Fitting an antibody to a phasin's helices

A methionine lies on a helix of our target, its greasy side chain surrounded by glutamates and a lysine. The target is a phasin family protein from Rhodospirillales, possibly just one domain of it, and the binder is an antibody Fv.

Here is the target: MTKKPETPFDFDITKAFADFKMPGMDVDSLLASQRKNIEALAAANKLAFDGVQAVMKRQMEIARQAVEEAMSAAREMSAVGNPQDKATKQAEMVKEAIERTLANMRELAEMMGKSNREAFELLNKRFTQTMDELKTAMGKVGKK

Here is the starting antibody: VH: EVQLVESGGGLIQPGGSLRLSCAASGLDIKYYPMHWVRQAPGKGLEWVSVLIGPRNKKYADSVKGRFTISRNNSKNTLYLQMNSLRAEDTAIYYCARALYHFFESWGQGTLVTVSS VL: DIQMTQSPSSVSASVGDRVTITCRASQGDSDKLAWYQQKPGKAPQLLIYAASRLQSGVPPRFSGSGSGTDFTLTITSLQPEDFASYYCQQYDEGSGFTFGGGTKVEIK

Structure prediction before any mutation:
Amino acid sequence: MTKKPETPFDFDITKAFADFKMPGMDVDSLLASQRKNIEALAAANKLAFDGVQAVMKRQMEIARQAVEEAMSAAREMSAVGNPQDKATKQAEMVKEAIERTLANMRELAEMMGKSNREAFELLNKRFTQTMDELKTAMGKVGKK
Amino acid sequence: EVQLVESGGGLIQPGGSLRLSCAASGLDIKYYPMHWVRQAPGKGLEWVSVLIGPRNKKYADSVKGRFTISRNNSKNTLYLQMNSLRAEDTAIYYCARALYHFFESWGQGTLVTVSS
Amino acid sequence: DIQMTQSPSSVSASVGDRVTITCRASQGDSDKLAWYQQKPGKAPQLLIYAASRLQSGVPPRFSGSGSGTDFTLTITSLQPEDFASYYCQQYDEGSGFTFGGGTKVEIK
Repeated sequence: MTKKPETPFDFDITKAFADFKMPGMDVDSLLASQRKNIEALAAANKLAFDGVQAVMKRQMEIARQAVEEAMSAAREMSAVGNPQDKATKQAEMVKEAIERTLANMRELAEMMGKSNREAFELLNKRFTQTMDELKTAMGKVGKK
Repeated sequence: EVQLVESGGGLIQPGGSLRLSCAASGLDIKYYPMHWVRQAPGKGLEWVSVLIGPRNKKYADSVKGRFTISRNNSKNTLYLQMNSLRAEDTAIYYCARALYHFFESWGQGTLVTVSS
Repeated sequence: DIQMTQSPSSVSASVGDRVTITCRASQGDSDKLAWYQQKPGKAPQLLIYAASRLQSGVPPRFSGSGSGTDFTLTITSLQPEDFASYYCQQYDEGSGFTFGGGTKVEIK
């Protein structure tokens, strides 16, 4: 008879560790350390997912702003009667549109990079903690 | 690594004009919203203005019509032209670089004193 | 413009204390809120953005929470370097980018 887990994180990690017992091993500390690792991975994934959501929301705002800018540019162009002034104004608007597009691309890339750095920072911190916790657990093995 | 250095502050009489500068290094300010924020002596922070692009500038109601934000991309410098100055404009003025309008980098500030 | 009501205006606390600062927007339903720390004679520094995201290099004793109109900054174990003024700022587009009135955290 097999027992069904109630959630993906309800699997019996204690049984998985039973085969790795050594004399003097602090199994409870290792299980607690592994639980913290799972929590850190979940938190890092949440940071990354939230980062993607923020970028997507910003892209939608940029698209809305681009429509507003296009309508404003059309109104300005229609108010210019001199053909030479229209050509000059059109060149200025193209330059501004290109600069705006580059600025938007850089902003989105930086937002994504910031979220990725935060997720990596969280995992690096947890990795360092895990190494210290393992050293403590292994240091107890062999002492007596 | 990002540095913002404000300058141009000083003592001025009411009704006078002053132009503040914010020289940036470590980033190209044309790619970011750039803000001015002020702090009256002993008081809190007050947002003043933002430059998002040549057609997208915004001002606090308290300075609208008197202050003009601009930039020179080749000098990587943000400006605040302040006209018709009043005693209540006395403050330390900070420039700030935003990432999506939260302020990730700040300058050290420049003091503007408006008094007779 | 959205008004930001920040409380308390000051708090006296000892090292090790938990300090909670609140910020309420007059309207809105967004998480575009930042917290800044300002030490005397210095420019402000970013602590938290998007209501709860810790800026790189900020110690984990700082945390932010909330959404919509009510936001909280918590310092779980106050350290000597944390005695400073703290400001919230909403940065939702069209809101006026307004700051809260500030909270001065002082040594008891």

Every structure here is modelled, and every verdict on binding comes from prediction rather than measurement. Numbering runs sequentially along each chain. Antibody residues are marked heavy or light, and all others are the target's. Each round edits the best design so far, the reference, and is compared with it.

We begin with heavy Tyr31Gly + heavy Tyr100Arg, and predicted binding is reduced. In the reference, heavy Tyr31 rests against Leu102, Ala103 and Arg106, while heavy Tyr100 meets Arg58 and our methionine, Met111, and hydrogen-bonds to Glu61. The variant cannot be placed reliably. Removing a ring or bringing a positive charge near Arg58 could each be costly, so we keep both tyrosines.

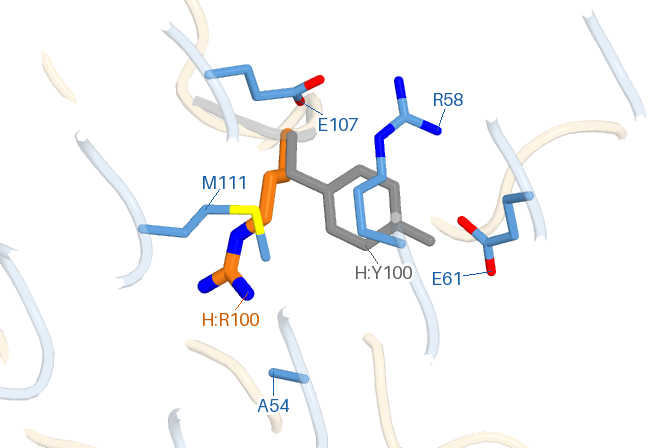
Heavy Tyr100Arg is laid onto the earlier pose near Arg58, Glu61 and Met111, with the old side chain gray, the new one orange and target residues blue. Throughout, dashed lines are the polar contacts of just the one model drawn; the text counts only contacts that most of the models share.

Next comes heavy Pro33Tyr, which ranks higher. The proline in CDR-H1 has no lasting contact. Tyrosine reaches Arg58 and Glu107 and hydrogen-bonds to Arg58 and Asn104, although heavy Tyr32 lets go of Glu110. A large ring with a polar tip seems suited to spanning these helices, and this becomes the reference.

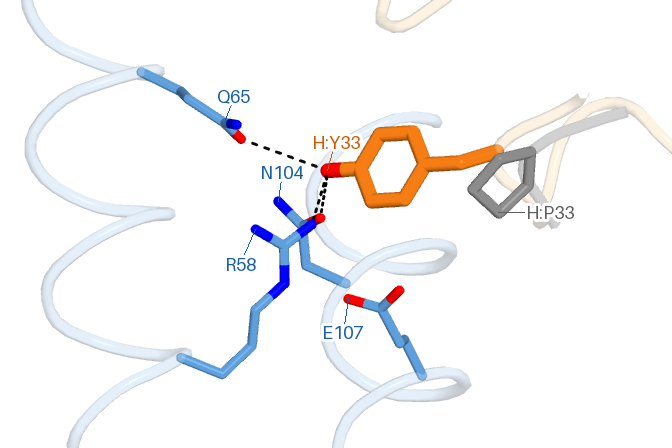
Heavy Pro33Tyr is shown with Arg58, Asn104 and Glu107.

With light Ser56Gly, predicted binding is unchanged. The serine only grazes Glu121, and glycine makes no steady contact, so there is probably little to lose. Serine stays.

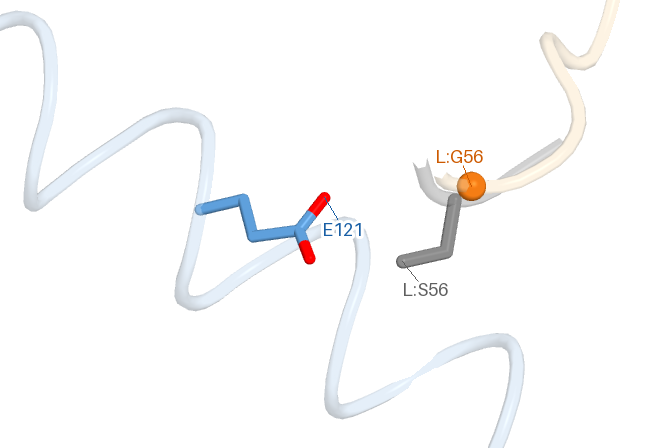
Light Ser56Gly is shown beside Glu121.

Heavy Glu104Tyr ranks lower. This CDR-H3 glutamate forms a salt bridge with Lys114, despite sitting near the like-charged Glu110. Tyrosine gives up the bridge and merely brushes Glu110, while heavy Phe102 also loses Lys114. The attraction apparently outweighs the repulsion, and we keep glutamate.

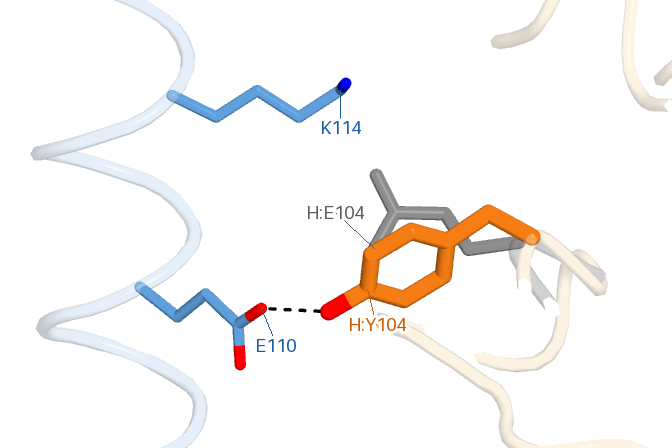
Heavy Glu104Tyr is shown with Glu110 and Lys114.

Now take heavy Tyr100Phe: predicted binding is improved. Removing the hydroxyl costs the hydrogen bond to Glu61, but the ring now nestles against Ala54, Val55, Glu107 and Leu108 as well as Arg58 and Met111. Its backbone bond to Glu107 survives, while heavy Tyr33 releases Arg58. Burying a nonpolar ring among nonpolar side chains is the likely gain, and we carry it forward.

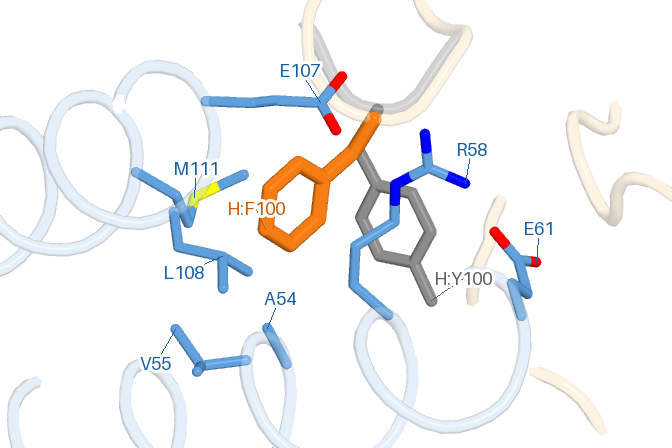
Heavy Tyr100Phe is shown among Ala54, Val55, Arg58, Glu61, Leu108 and Met111.

The same edit in the framework, light Tyr49Phe, leaves predicted binding unchanged. Phenylalanine still touches Met111, but loses Lys114 and the hydrogen bond to Glu118. That bond appears dispensable, though with nothing gained the tyrosine remains.

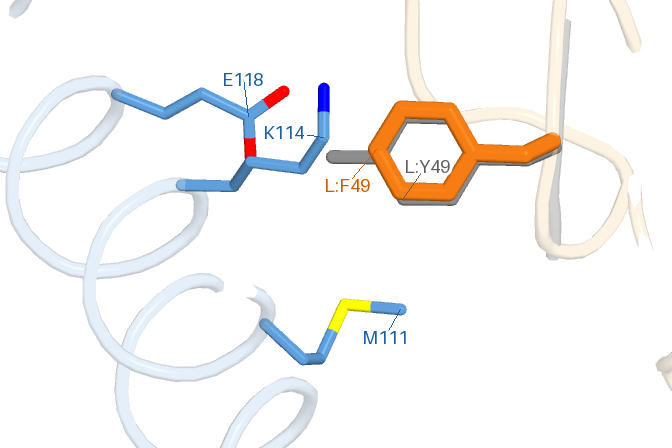
Light Tyr49Phe is shown with Met111, Lys114 and Glu118.

For heavy Phe100Tyr + heavy His101Gly, predicted binding is reduced. The ring regains Glu61 and leaves Ala54, Val55 and Leu108, while glycine drops the histidine's hydrogen bond to Arg58. Either loss could matter, and neither edit is kept.

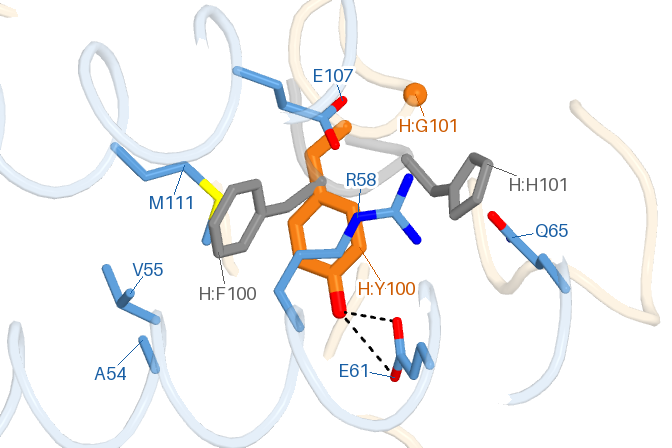
Heavy Phe100Tyr + heavy His101Gly is shown with Ala54, Val55, Arg58 and Glu61.

Heavy Glu104Arg ranks far lower, and the model finds no trustworthy arrangement for the complex. Reversing the charge removes the partner of Lys114 and presumably repels it instead. Together with the tyrosine result, this argues for an acid here, and the glutamate stays.

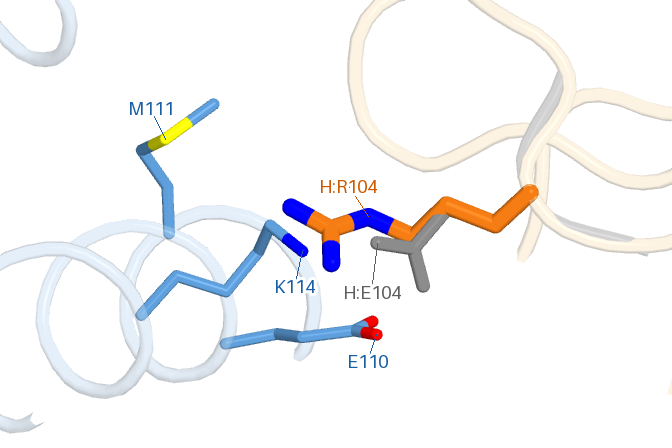
Heavy Glu104Arg is laid onto the earlier pose near Glu110, Met111 and Lys114.

In CDR-L3, light Gly94Tyr ranks about level. Where glycine has no steady contact, tyrosine lies along Glu61, Arg64 and Glu68, hydrogen-bonding to Glu68 and the backbone of Gln65. However, heavy Lys58 loses its salt bridge to Glu68. The new contacts may simply replace old ones, and we stay with glycine.

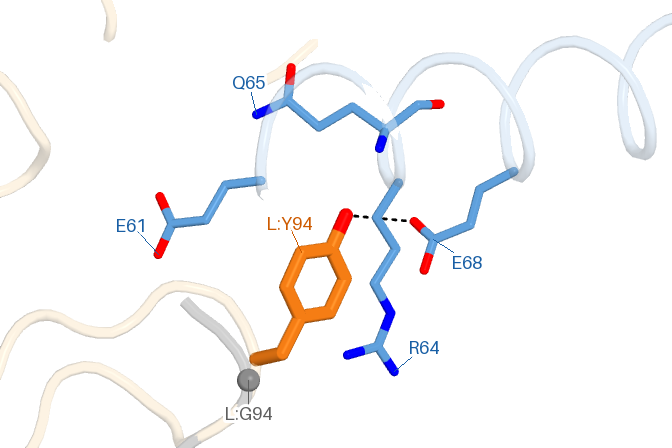
Light Gly94Tyr is shown with Glu61, Arg64, Gln65 and Glu68.

With heavy Tyr32Asp + light Gly94Ile, predicted binding is sharply reduced. Aspartate turns the ring's contact with Arg106 into a salt bridge, and isoleucine finds Arg64. That sounds attractive, but heavy Tyr31 leaves Leu102, and heavy Tyr33 trades its bonds to Gln65 and Asn104 for bonds to Arg58 and Glu107. CDR-H1 may be unsettled, though the contacts do not explain so large a fall. We discard the pair.

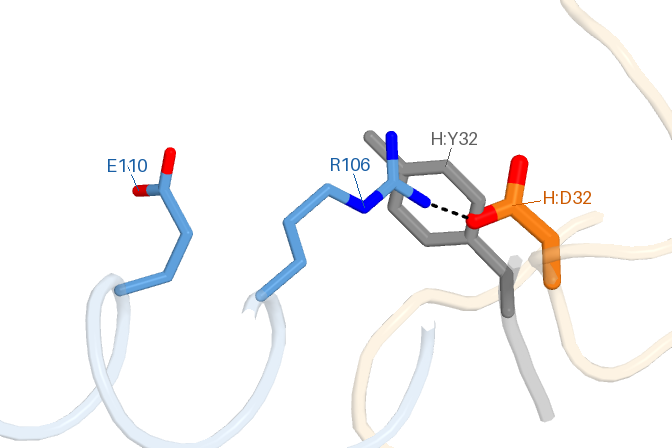
Heavy Tyr32Asp is shown with Arg106 and Glu110.

Light Tyr49Trp ranks lower. Tryptophan keeps Met111 and Lys114 but loses the bond to Glu118. Since phenylalanine loses that bond without penalty, the extra bulk is the likelier problem. The reference stands.

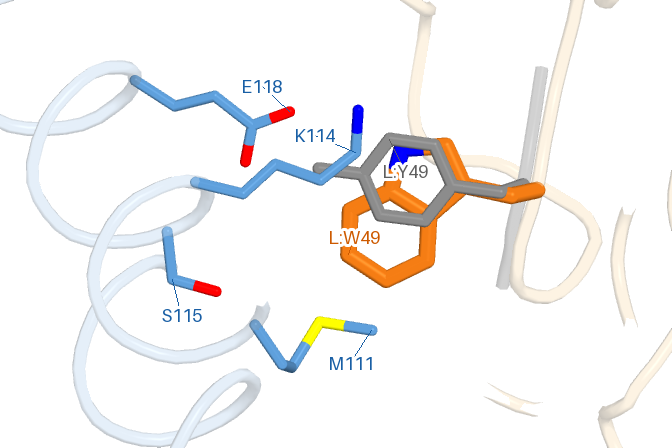
Light Tyr49Trp is shown with Met111, Lys114 and Glu118.

Heavy Asn56Ser + heavy Phe100Tyr gives reduced predicted binding. Serine moves a CDR-H2 hydrogen bond from Glu68 to Glu69, and the tyrosine again takes Glu61 over the nonpolar patch. The bonds from heavy Lys58 to Glu68 and heavy His101 to Arg58 also go. We cannot apportion the cost, and we keep neither edit.

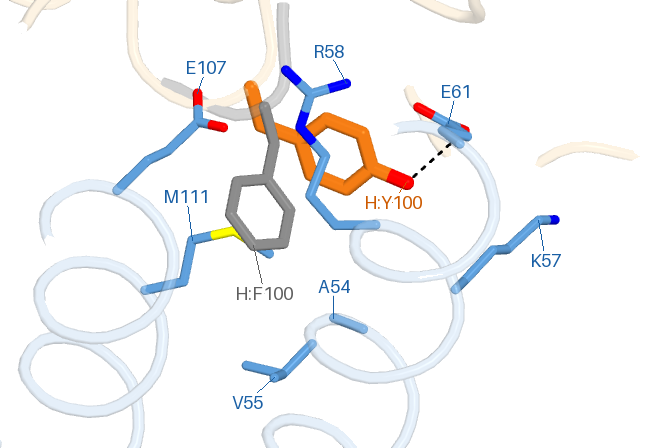
Heavy Phe100Tyr is shown with Ala54, Val55, Arg58, Glu61 and Met111.

After light Glu93Gln, predicted binding is unchanged. The glutamate has a salt bridge to Arg58 but sits close to Glu61 and Glu68. Neutral glutamine hydrogen-bonds to Arg58 and Gln65, shedding attraction and repulsion together. These plausibly cancel, and the edit is set aside.

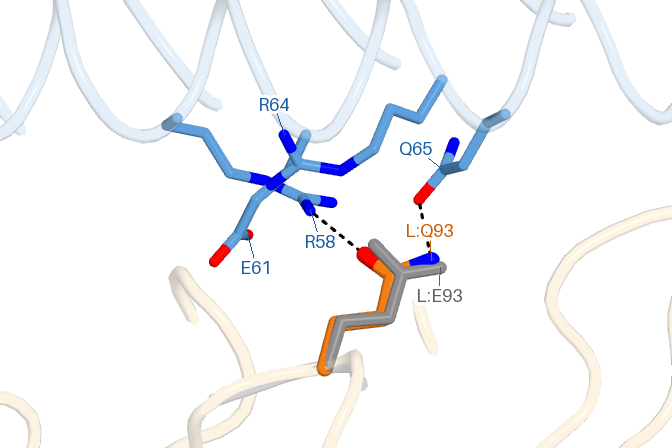
Light Glu93Gln is shown with Arg58, Glu61 and Gln65.

Light Gln55Asn + light Glu93Tyr ranks higher. The shorter amide keeps its hydrogen bond to Lys114. The tyrosine gives up Arg58, stretches along Glu61, Arg64, Gln65 and Glu68, and hydrogen-bonds to Glu68. A ring can cover the carbon stems of these long side chains without a clash of charges. That is an appealing explanation, but neither edit is tested alone, so the pair shares the credit and enters the reference.

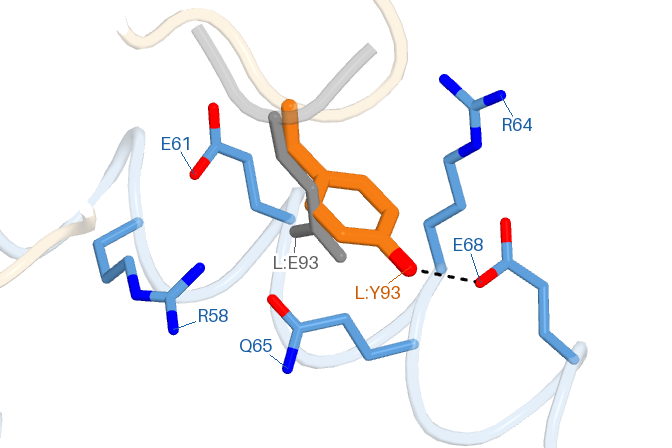
Light Glu93Tyr is shown with Arg58, Glu61, Arg64, Gln65 and Glu68.

Heavy Phe100Tyr, now by itself, ranks lower. The ring holds Arg58 and Met111 but leaves Ala54, Val55 and Leu108, this time without even bonding to Glu61. The hydroxyl seems to keep it out of the nonpolar patch, so phenylalanine stays.

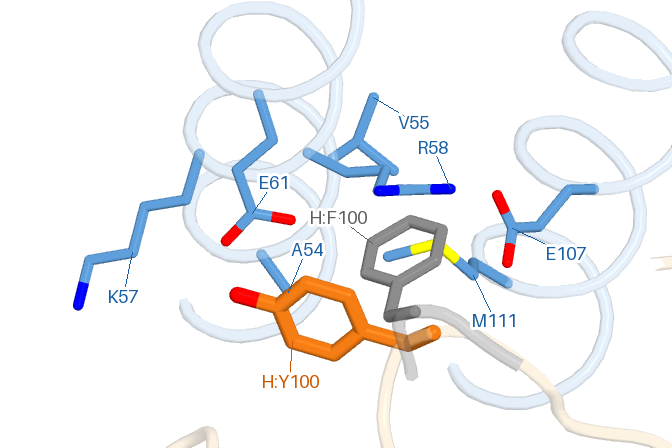
Heavy Phe100Tyr is shown with Ala54, Val55, Arg58, Glu107 and Met111.

With light Tyr49Asp + light Arg53Leu, predicted binding is greatly reduced. In the reference, the tyrosine lies against Met111, Lys114 and Glu118, while the arginine bonds to Ser115 and the backbone of Leu47 and forms a salt bridge with Glu118. No dependable placement emerges for the variant. Removing Glu118's positive partner while adding an acid nearby is a plausible cause, though the edits cannot be separated. Both are dropped.

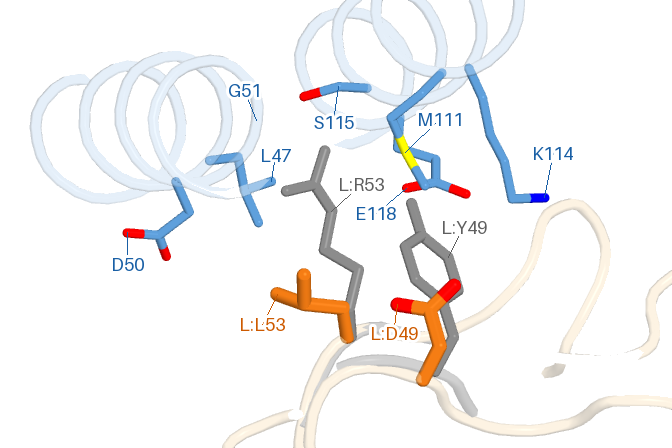
Light Tyr49Asp + light Arg53Leu is laid onto the earlier pose near Leu47, Lys114, Ser115 and Glu118.

Our best design therefore carries heavy Pro33Tyr + heavy Tyr100Phe + light Gln55Asn + light Glu93Tyr. It ranks far higher than the start, with a moderately confident predicted interface.

Here is its sequence: VH: EVQLVESGGGLIQPGGSLRLSCAASGLDIKYYYMHWVRQAPGKGLEWVSVLIGPRNKKYADSVKGRFTISRNNSKNTLYLQMNSLRAEDTAIYYCARALFHFFESWGQGTLVTVSS VL: DIQMTQSPSSVSASVGDRVTITCRASQGDSDKLAWYQQKPGKAPQLLIYAASRLNSGVPPRFSGSGSGTDFTLTITSLQPEDFASYYCQQYDYGSGFTFGGGTKVEIK

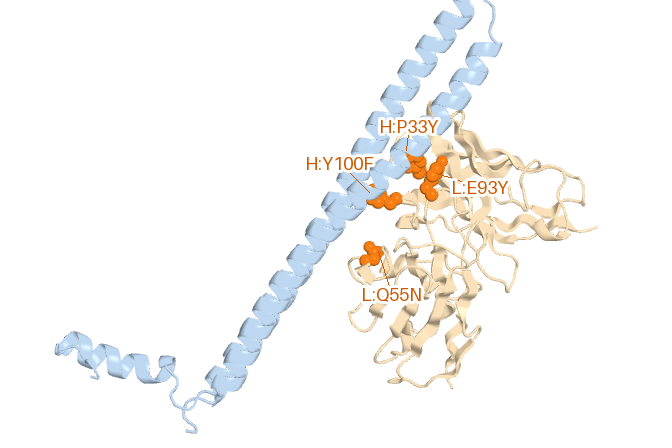
The whole final complex shows the target in pale blue, the binder in pale orange and the changed side chains as orange spheres.

So what does this target want? The predictions favor phenylalanine at heavy 100, against Ala54, Val55, Leu108 and Met111, and tyrosine at heavy 33, reaching Gln65, Asn104 and Glu107. They favor an acid at heavy 104 for Lys114, and a ring no larger than tyrosine at light 49. Tyrosine at light 93 is favored in company with asparagine at light 55.

Around these, the modelled interface uses heavy Arg55 against Glu69, Glu76 and Glu96, heavy Arg97 against Glu110, and light Arg53 against Glu118, though none is tested alone. The predictions argue against a hydroxyl on the heavy 100 ring, losing or reversing the charge facing Lys114, and tryptophan at light 49. Paired edits also suggest caution about removing the rings at heavy 31 and heavy 32.